Editing a minibinder against a putative zinc-finger domain-containing protein from Burkholderiales

The starting design was a helical minibinder of 90 residues: SPFKKFSEKELERVAKGLPEEVVDAAANFIKDHLSPDELEEIIFEAMKRLLRPIGSKKKIAALLYAVRKRLSGKLREKFDKIAERLIAEL

Its target was this Burkholderiales sequence, possibly one domain of the protein: MALKITCKEVHRLTSEGLDRELSMVERTRMQVHLLMCHACRTFTDQMQLLRHAMRQLLPPSGDDRRGGGQ

The two are predicted to dock like this:
Amino acid sequence: MALKITCKEVHRLTSEGLDRELSMVERTRMQVHLLMCHACRTFTDQMQLLRHAMRQLLPPSGDDRRGGGQ
Amino acid sequence: SPFKKFSEKELERVAKGLPEEVVDAAANFIKDHLSPDELEEIIFEAMKRLLRPIGSKKKIAALLYAVRKRLSGKLREKFDKIAERLIAEL
Repeated sequence: MALKITCKEVHRLTSEGLDRELSMVERTRMQVHLLMCHACRTFTDQMQLLRHAMRQLLPPSGDDRRGGGQ
Repeated sequence: SPFKKFSEKELERVAKGLPEEVVDAAANFIKDHLSPDELEEIIFEAMKRLLRPIGSKKKIAALLYAVRKRLSGKLREKFDKIAERLIAEL
């Protein structure tokens, strides 16, 4: 009961996790569901792949001003 | 068309400069997950979160344009609705 969440909640948490840290409870509930639901696991995995790839389009970090090039 | 405010030739030019890996990952994500109506809003919010940091509406539109070209049929129609919203909000 306390560890179960719906596929819809997993999709929502996966998306929200792009912007914020998920709590330990949220992460645990997600992980239990991902063991049992291939579709949610695929969604989460592909979201992370897309996030990683999209970093190539980001402007240089605001903290990385003039770090390398004079 | 979600790209009414853009020159198609300009979008195509910018899209050619995008890393293939990025276009592939975005297109695969849409192909694999957008078909169920229940995921449309979640995917819209996720794409908004992923795209906003790019900071260039032209680059965002070019990426969406490139992804659109890999879609067809009803999936492309669903994507067009989401792309229009993304361009309007970003």

All structures and binding verdicts here came from computation, not measurement. The binder sat on the target mainly through its second and third helices. On helix 2, V22, A25, F29 and H33 lay along the target's helical stretch from T42 to L57. On helix 3, L39 and I42 met target H11, R49 reached target S15 and D19, and A46, L50, L51 and I54 covered mostly nonpolar surface. Each mutant was made from, and compared with, the best design so far, called the template.

1. F29L/D32P against the target: predicted to be strongly unfavorable. Binder L29 kept the phenylalanine's partners, target F43, Q46, M47 and L50, but positions 32 and 33 both lost their hydrogen bonds to target Q46. Proline lacks a backbone NH and may have distorted helix 2.

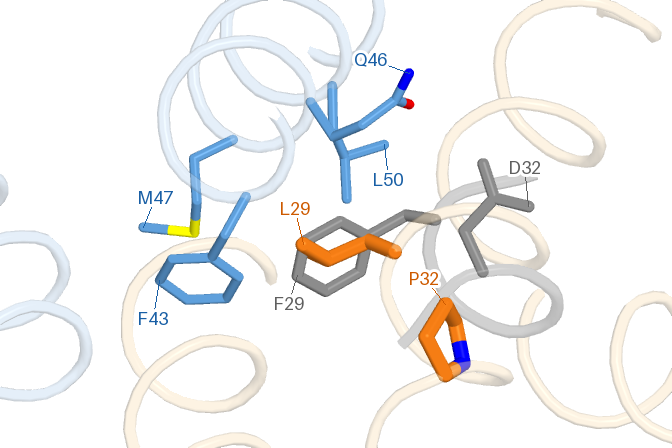
F29L/D32P beside target F43, Q46, M47 and L50, with old side chains gray, new ones orange and target residues blue. Throughout, dashed lines are the polar contacts of just the one model drawn; the text follows the consensus of the predictions, so the two can differ.

2. Bottom line on A25P/I54E: poorer predicted binding. Binder position 25 slid from target L50 to L49, position 54 moved from target L57 to L58, and binder E21 lost its hydrogen bond to target Q56. Either a proline within a helix or a charge among leucines could have been responsible.

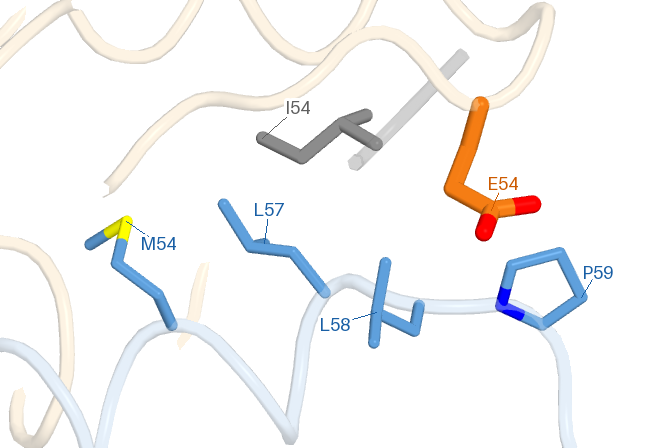
I54E with target M54, L57, L58 and P59.

3. With L18I/A46Q, engagement with the target was predicted to be severely impaired. In the template, binder loop residue L18 only grazed target L57, while A46 rested against target M47. The mutant could not be placed reliably, so there were no new contacts to explain the result.

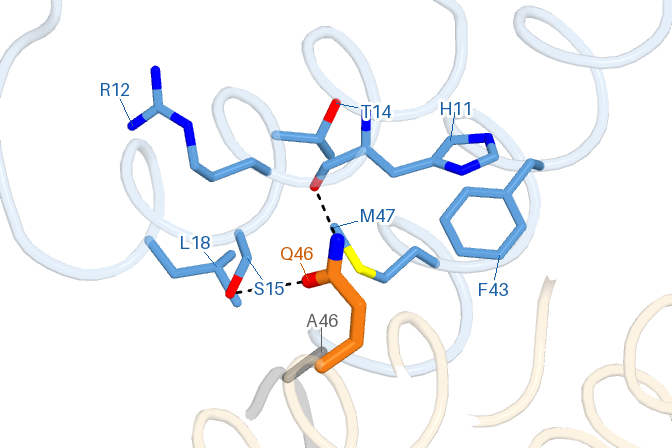
A46Q among target residues including S15, L18, F43 and M47.

4. D32N/S35P against the target: favorable in the prediction. Binder N32 kept the hydrogen bond to target Q46 while shedding a negative charge. Loop position 35 had no lasting target contact before or after, although proline may have stiffened the turn between helices 2 and 3. Neither edit was tested alone, and both entered the template.

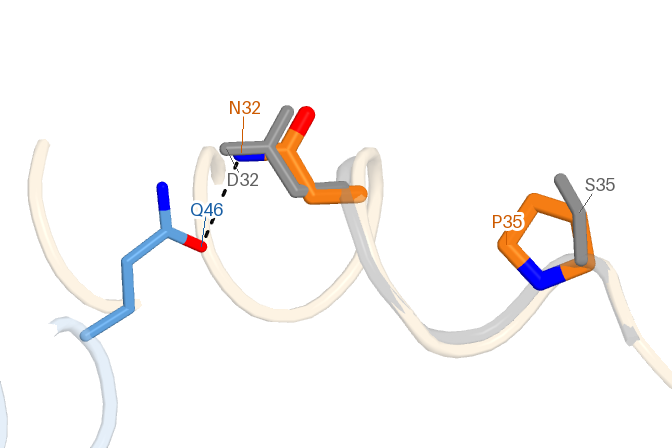
D32N/S35P with target Q46.

5. Bottom line on R13E/A61E: improved predicted binding. Neither position, on binder helices 1 and 4, held a steady target contact before or after. The contacts therefore did not explain the gain, though the more negative overall charge may have mattered. This mutant became the template.

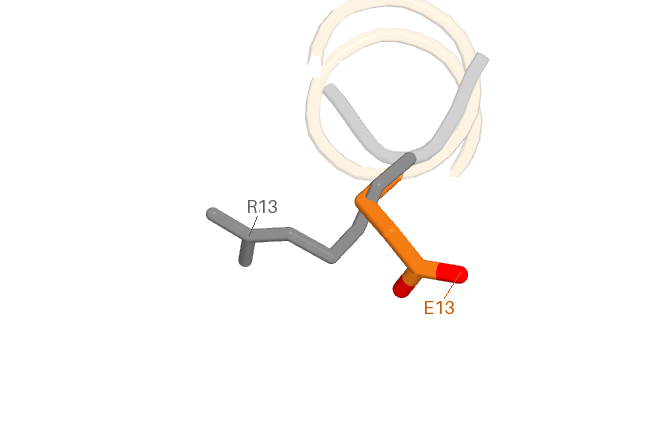
R13E, with no target residue near enough to draw.

6. Once the binder took on E45P/A46R/R49V/R52E, its modelled engagement was greatly impaired. Binder R46 left target M47 and took over the salt bridge to target D19 that position 49 had lost. On helix 2, N32 lost its hydrogen bond to target Q46. The replacement bridge apparently could not offset the other changes, which included a proline in helix 3.

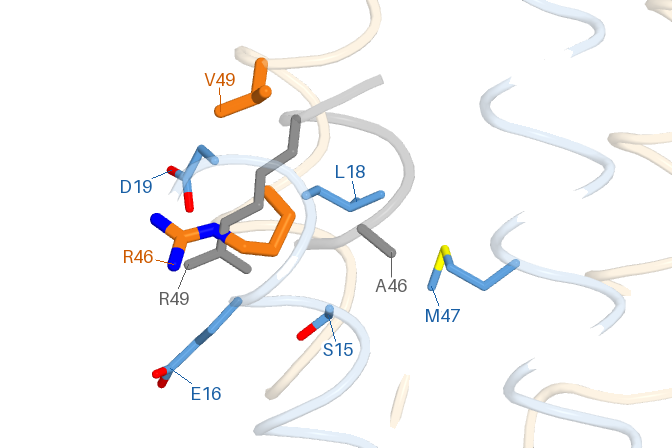
A46R/R49V with target S15, E16, L18, D19 and M47.

7. L39H/R52I against the target: computed as strongly unfavorable. Binder H39 still lay against target H11, and position 52 still had no steady partner. The contacts gave no clear cause, but a polar ring may have suited position 39 less well than leucine.

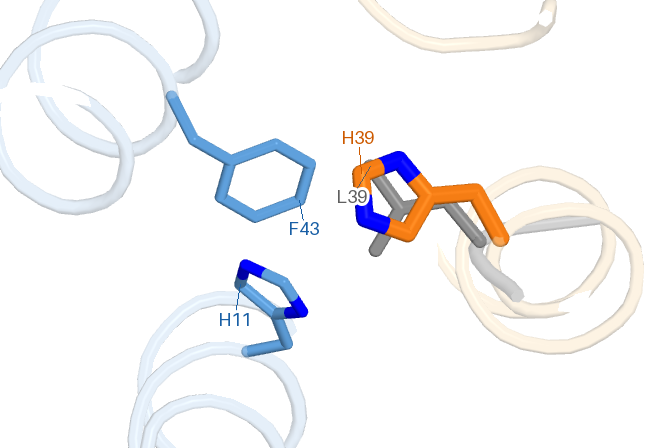
L39H beside target H11 and F43.

8. Bottom line on H33S/I42H: much poorer predicted binding. Binder S33 retained target F43 but lost target T42 and Q46, including the hydrogen bond. Binder H42 touched target H11, whereas isoleucine had also reached R12. Reduced coverage on both helices plausibly contributed.

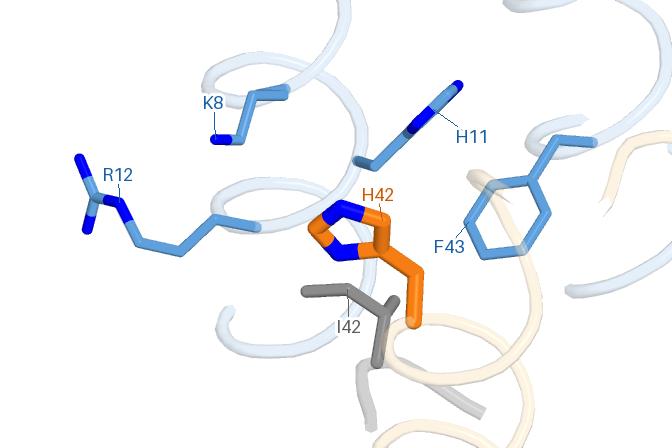
I42H with target K8, H11, R12 and F43.

9. With R49E/I54M, engagement was expected to be sharply impaired. Binder E49 lost the hydrogen bond to target S15 and put a negative charge beside target D19, its former salt-bridge partner. Binder M54 kept target L57 and added target M54, so charge repulsion seemed the likelier cause.

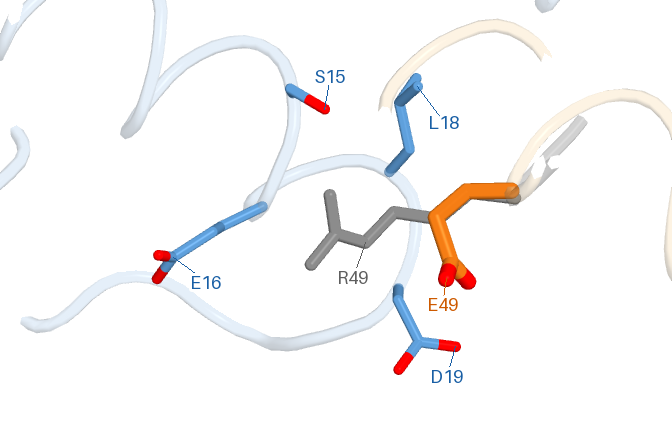
R49E with target S15, E16, L18 and D19.

10. F29G/R49H against the target: predicted to be highly unfavorable. No dependable model of the complex emerged. The edits removed both the binder ring that had covered target F43, Q46, M47 and L50 and the arginine paired with target D19, perhaps loosening both helices at once.

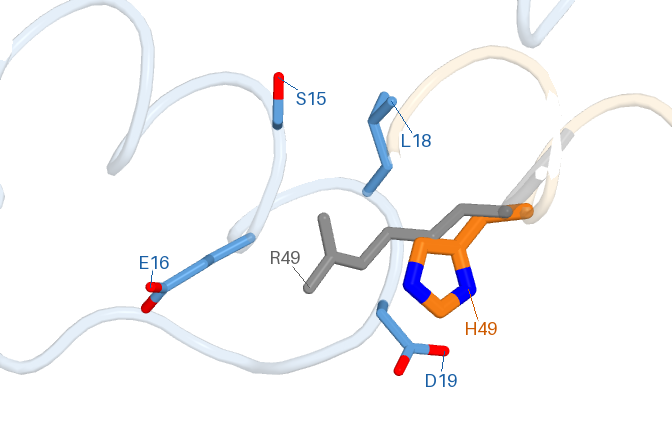
R49H with target S15, E16, L18 and D19.

11. Bottom line on F29L/A46P/R52K/G55E: poorer computed binding. Binder L29 no longer reached target L50, H33 lost target T42 and F43, and N32 lost its hydrogen bond to target Q46. Binder P46 kept target M47 and added S15, while positions 52 and 55 stayed unengaged. The smaller side chain at 29 or the helical proline may have unsettled the fit.

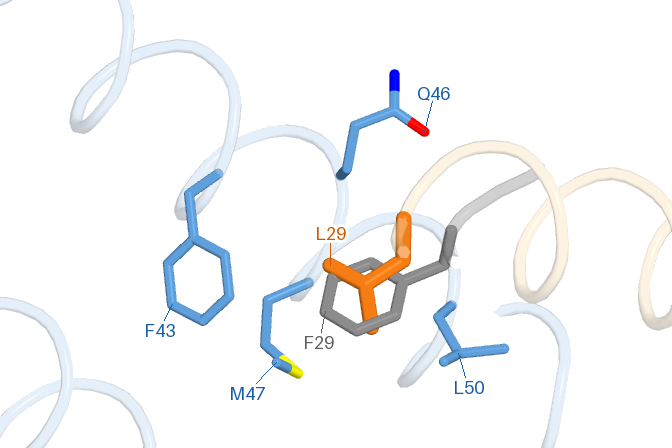
F29L with target F43, Q46, M47 and L50.

12. With E45N/R49T, predicted engagement was roughly preserved. Binder position 45 still only brushed target S15. Binder T49 touched target L18 and D19 but lacked arginine's salt bridge and hydrogen bond, suggesting that these were dispensable, at least alongside N45. The template was not replaced.

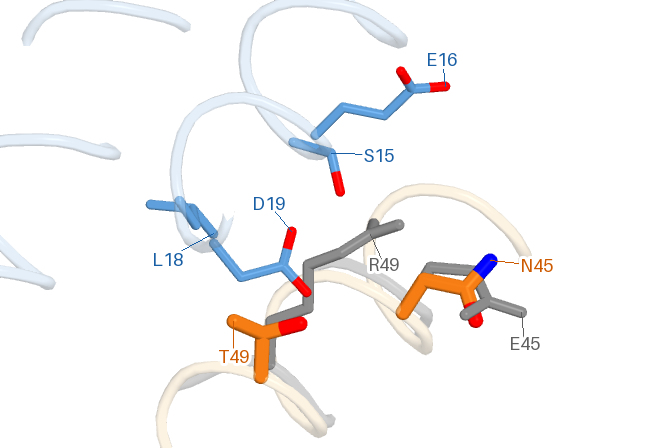
E45N/R49T with target S15, E16, L18 and D19.

13. R49L/R52K against the target: strongly unfavorable as modelled. Binder L49 touched only target D19, and K52 found no steady partner. Unlike threonine, leucine lost target L18 and offered no polar group beside the aspartate, which might explain the difference.

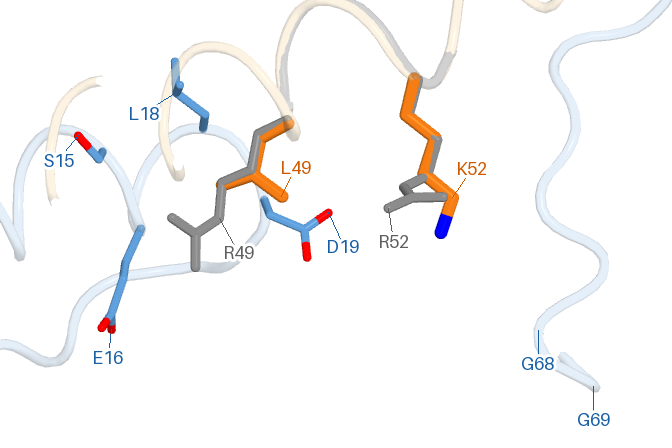
R49L/R52K with target residues including S15, E16, L18 and D19.

14. Bottom line on V22F/L51N: far poorer predicted binding. Binder F22 gained target L50 and M54 but left Q56, and the binder shifted, breaking the hydrogen bond from E21 to target Q56. Binder positions 51 and 63 both lost target M54. The bulky ring may have pushed its neighbors out of place.

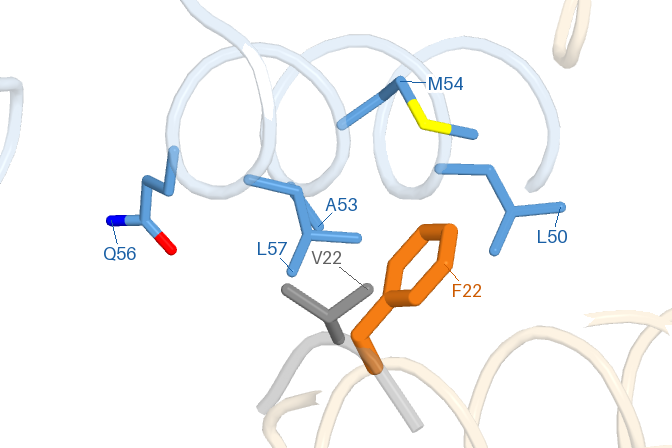
V22F with target L50, A53, M54, Q56 and L57.

15. Once the binder took on K9E/A25I/L51A/R76A, its predicted engagement was enhanced. Binder I25 spanned target L49, L50 and A53, where alanine had met only L50. Binder A51 gave up target M54, but binder L50 picked it up. Binder I54 also reached target L58, and K59 hydrogen-bonded to the backbone of target L57. Positions 9 and 76 stayed off the interface. Fuller nonpolar packing was a plausible cause, though no edit was isolated, and all four entered the template.

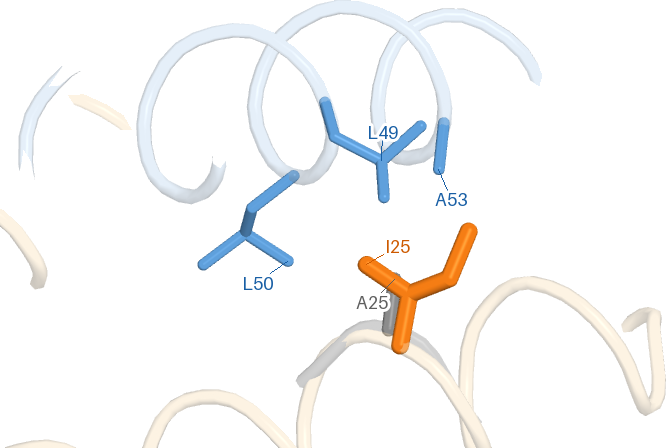
A25I with target L49, L50 and A53.

16. R52I/I60L against the target: essentially no predicted effect. Binder R52 had formed a salt bridge to target D19 in this template, and isoleucine removed it. Position 60 lost a marginal contact with target M54. Neither interaction seemed essential, and the template was retained.

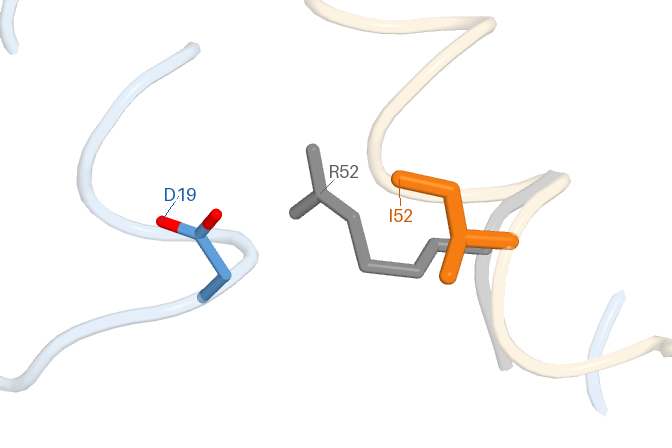
R52I with target D19.

17. Bottom line on L18M/I25L/L39H/K59M: much poorer predicted binding. Binder L25 held only target L49, H39 lost the leucine's contact with target F43, and M59 could not hydrogen-bond to the backbone of target L57. Both new methionines lay against that L57, apparently without making up for the losses.

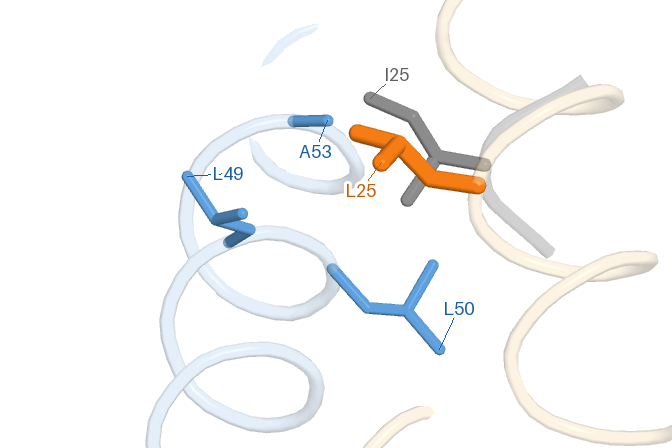
I25L with target L49, L50 and A53.

The best design overall was mutant 15, carrying K9E/R13E/A25I/D32N/S35P/L51A/A61E/R76A. Its interface was modelled with confidence, and it was predicted to bind far better than the start.

Final sequence: SPFKKFSEEELEEVAKGLPEEVVDIAANFIKNHLPPDELEEIIFEAMKRLARPIGSKKKIEALLYAVRKRLSGKLAEKFDKIAERLIAEL

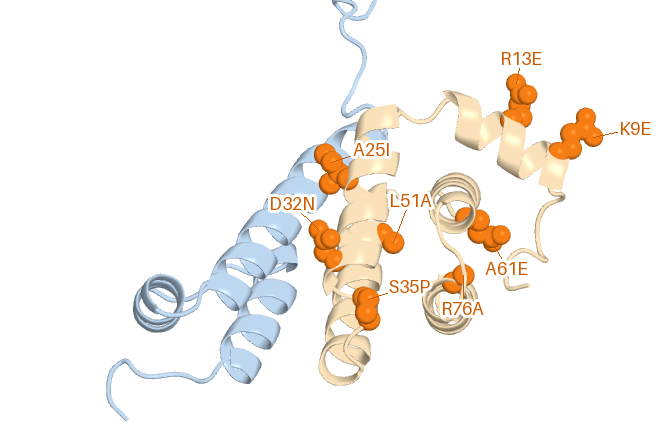
The final complex, with the target pale blue, the binder pale orange and side chains changed from the start as orange spheres.

The predictions favored a binder that covered the target's nonpolar strip, from F43 to L58, with closely fitted side chains. On binder helix 2 this meant a compact V22, a β-branched I25 and an aromatic F29, with N32 and H33 hydrogen-bonding to target Q46. On helix 3 it meant aliphatic L39 and I42 at target H11, a small A46 at target M47, and nonpolar L50 and I54. Near target D19, binder position 49 did well as arginine, and threonine was tolerated alongside N45.

Most edits were judged only in combination, so the cautions remained inferences. The predictions disfavored mutants with proline inside the contacting helices, although a loop proline was carried forward. They also disfavored those with a bulky residue at binder position 22 or 46, a smaller one at 29 or 33, histidine at 39 or 42, or glutamate, histidine, valine or leucine at 49.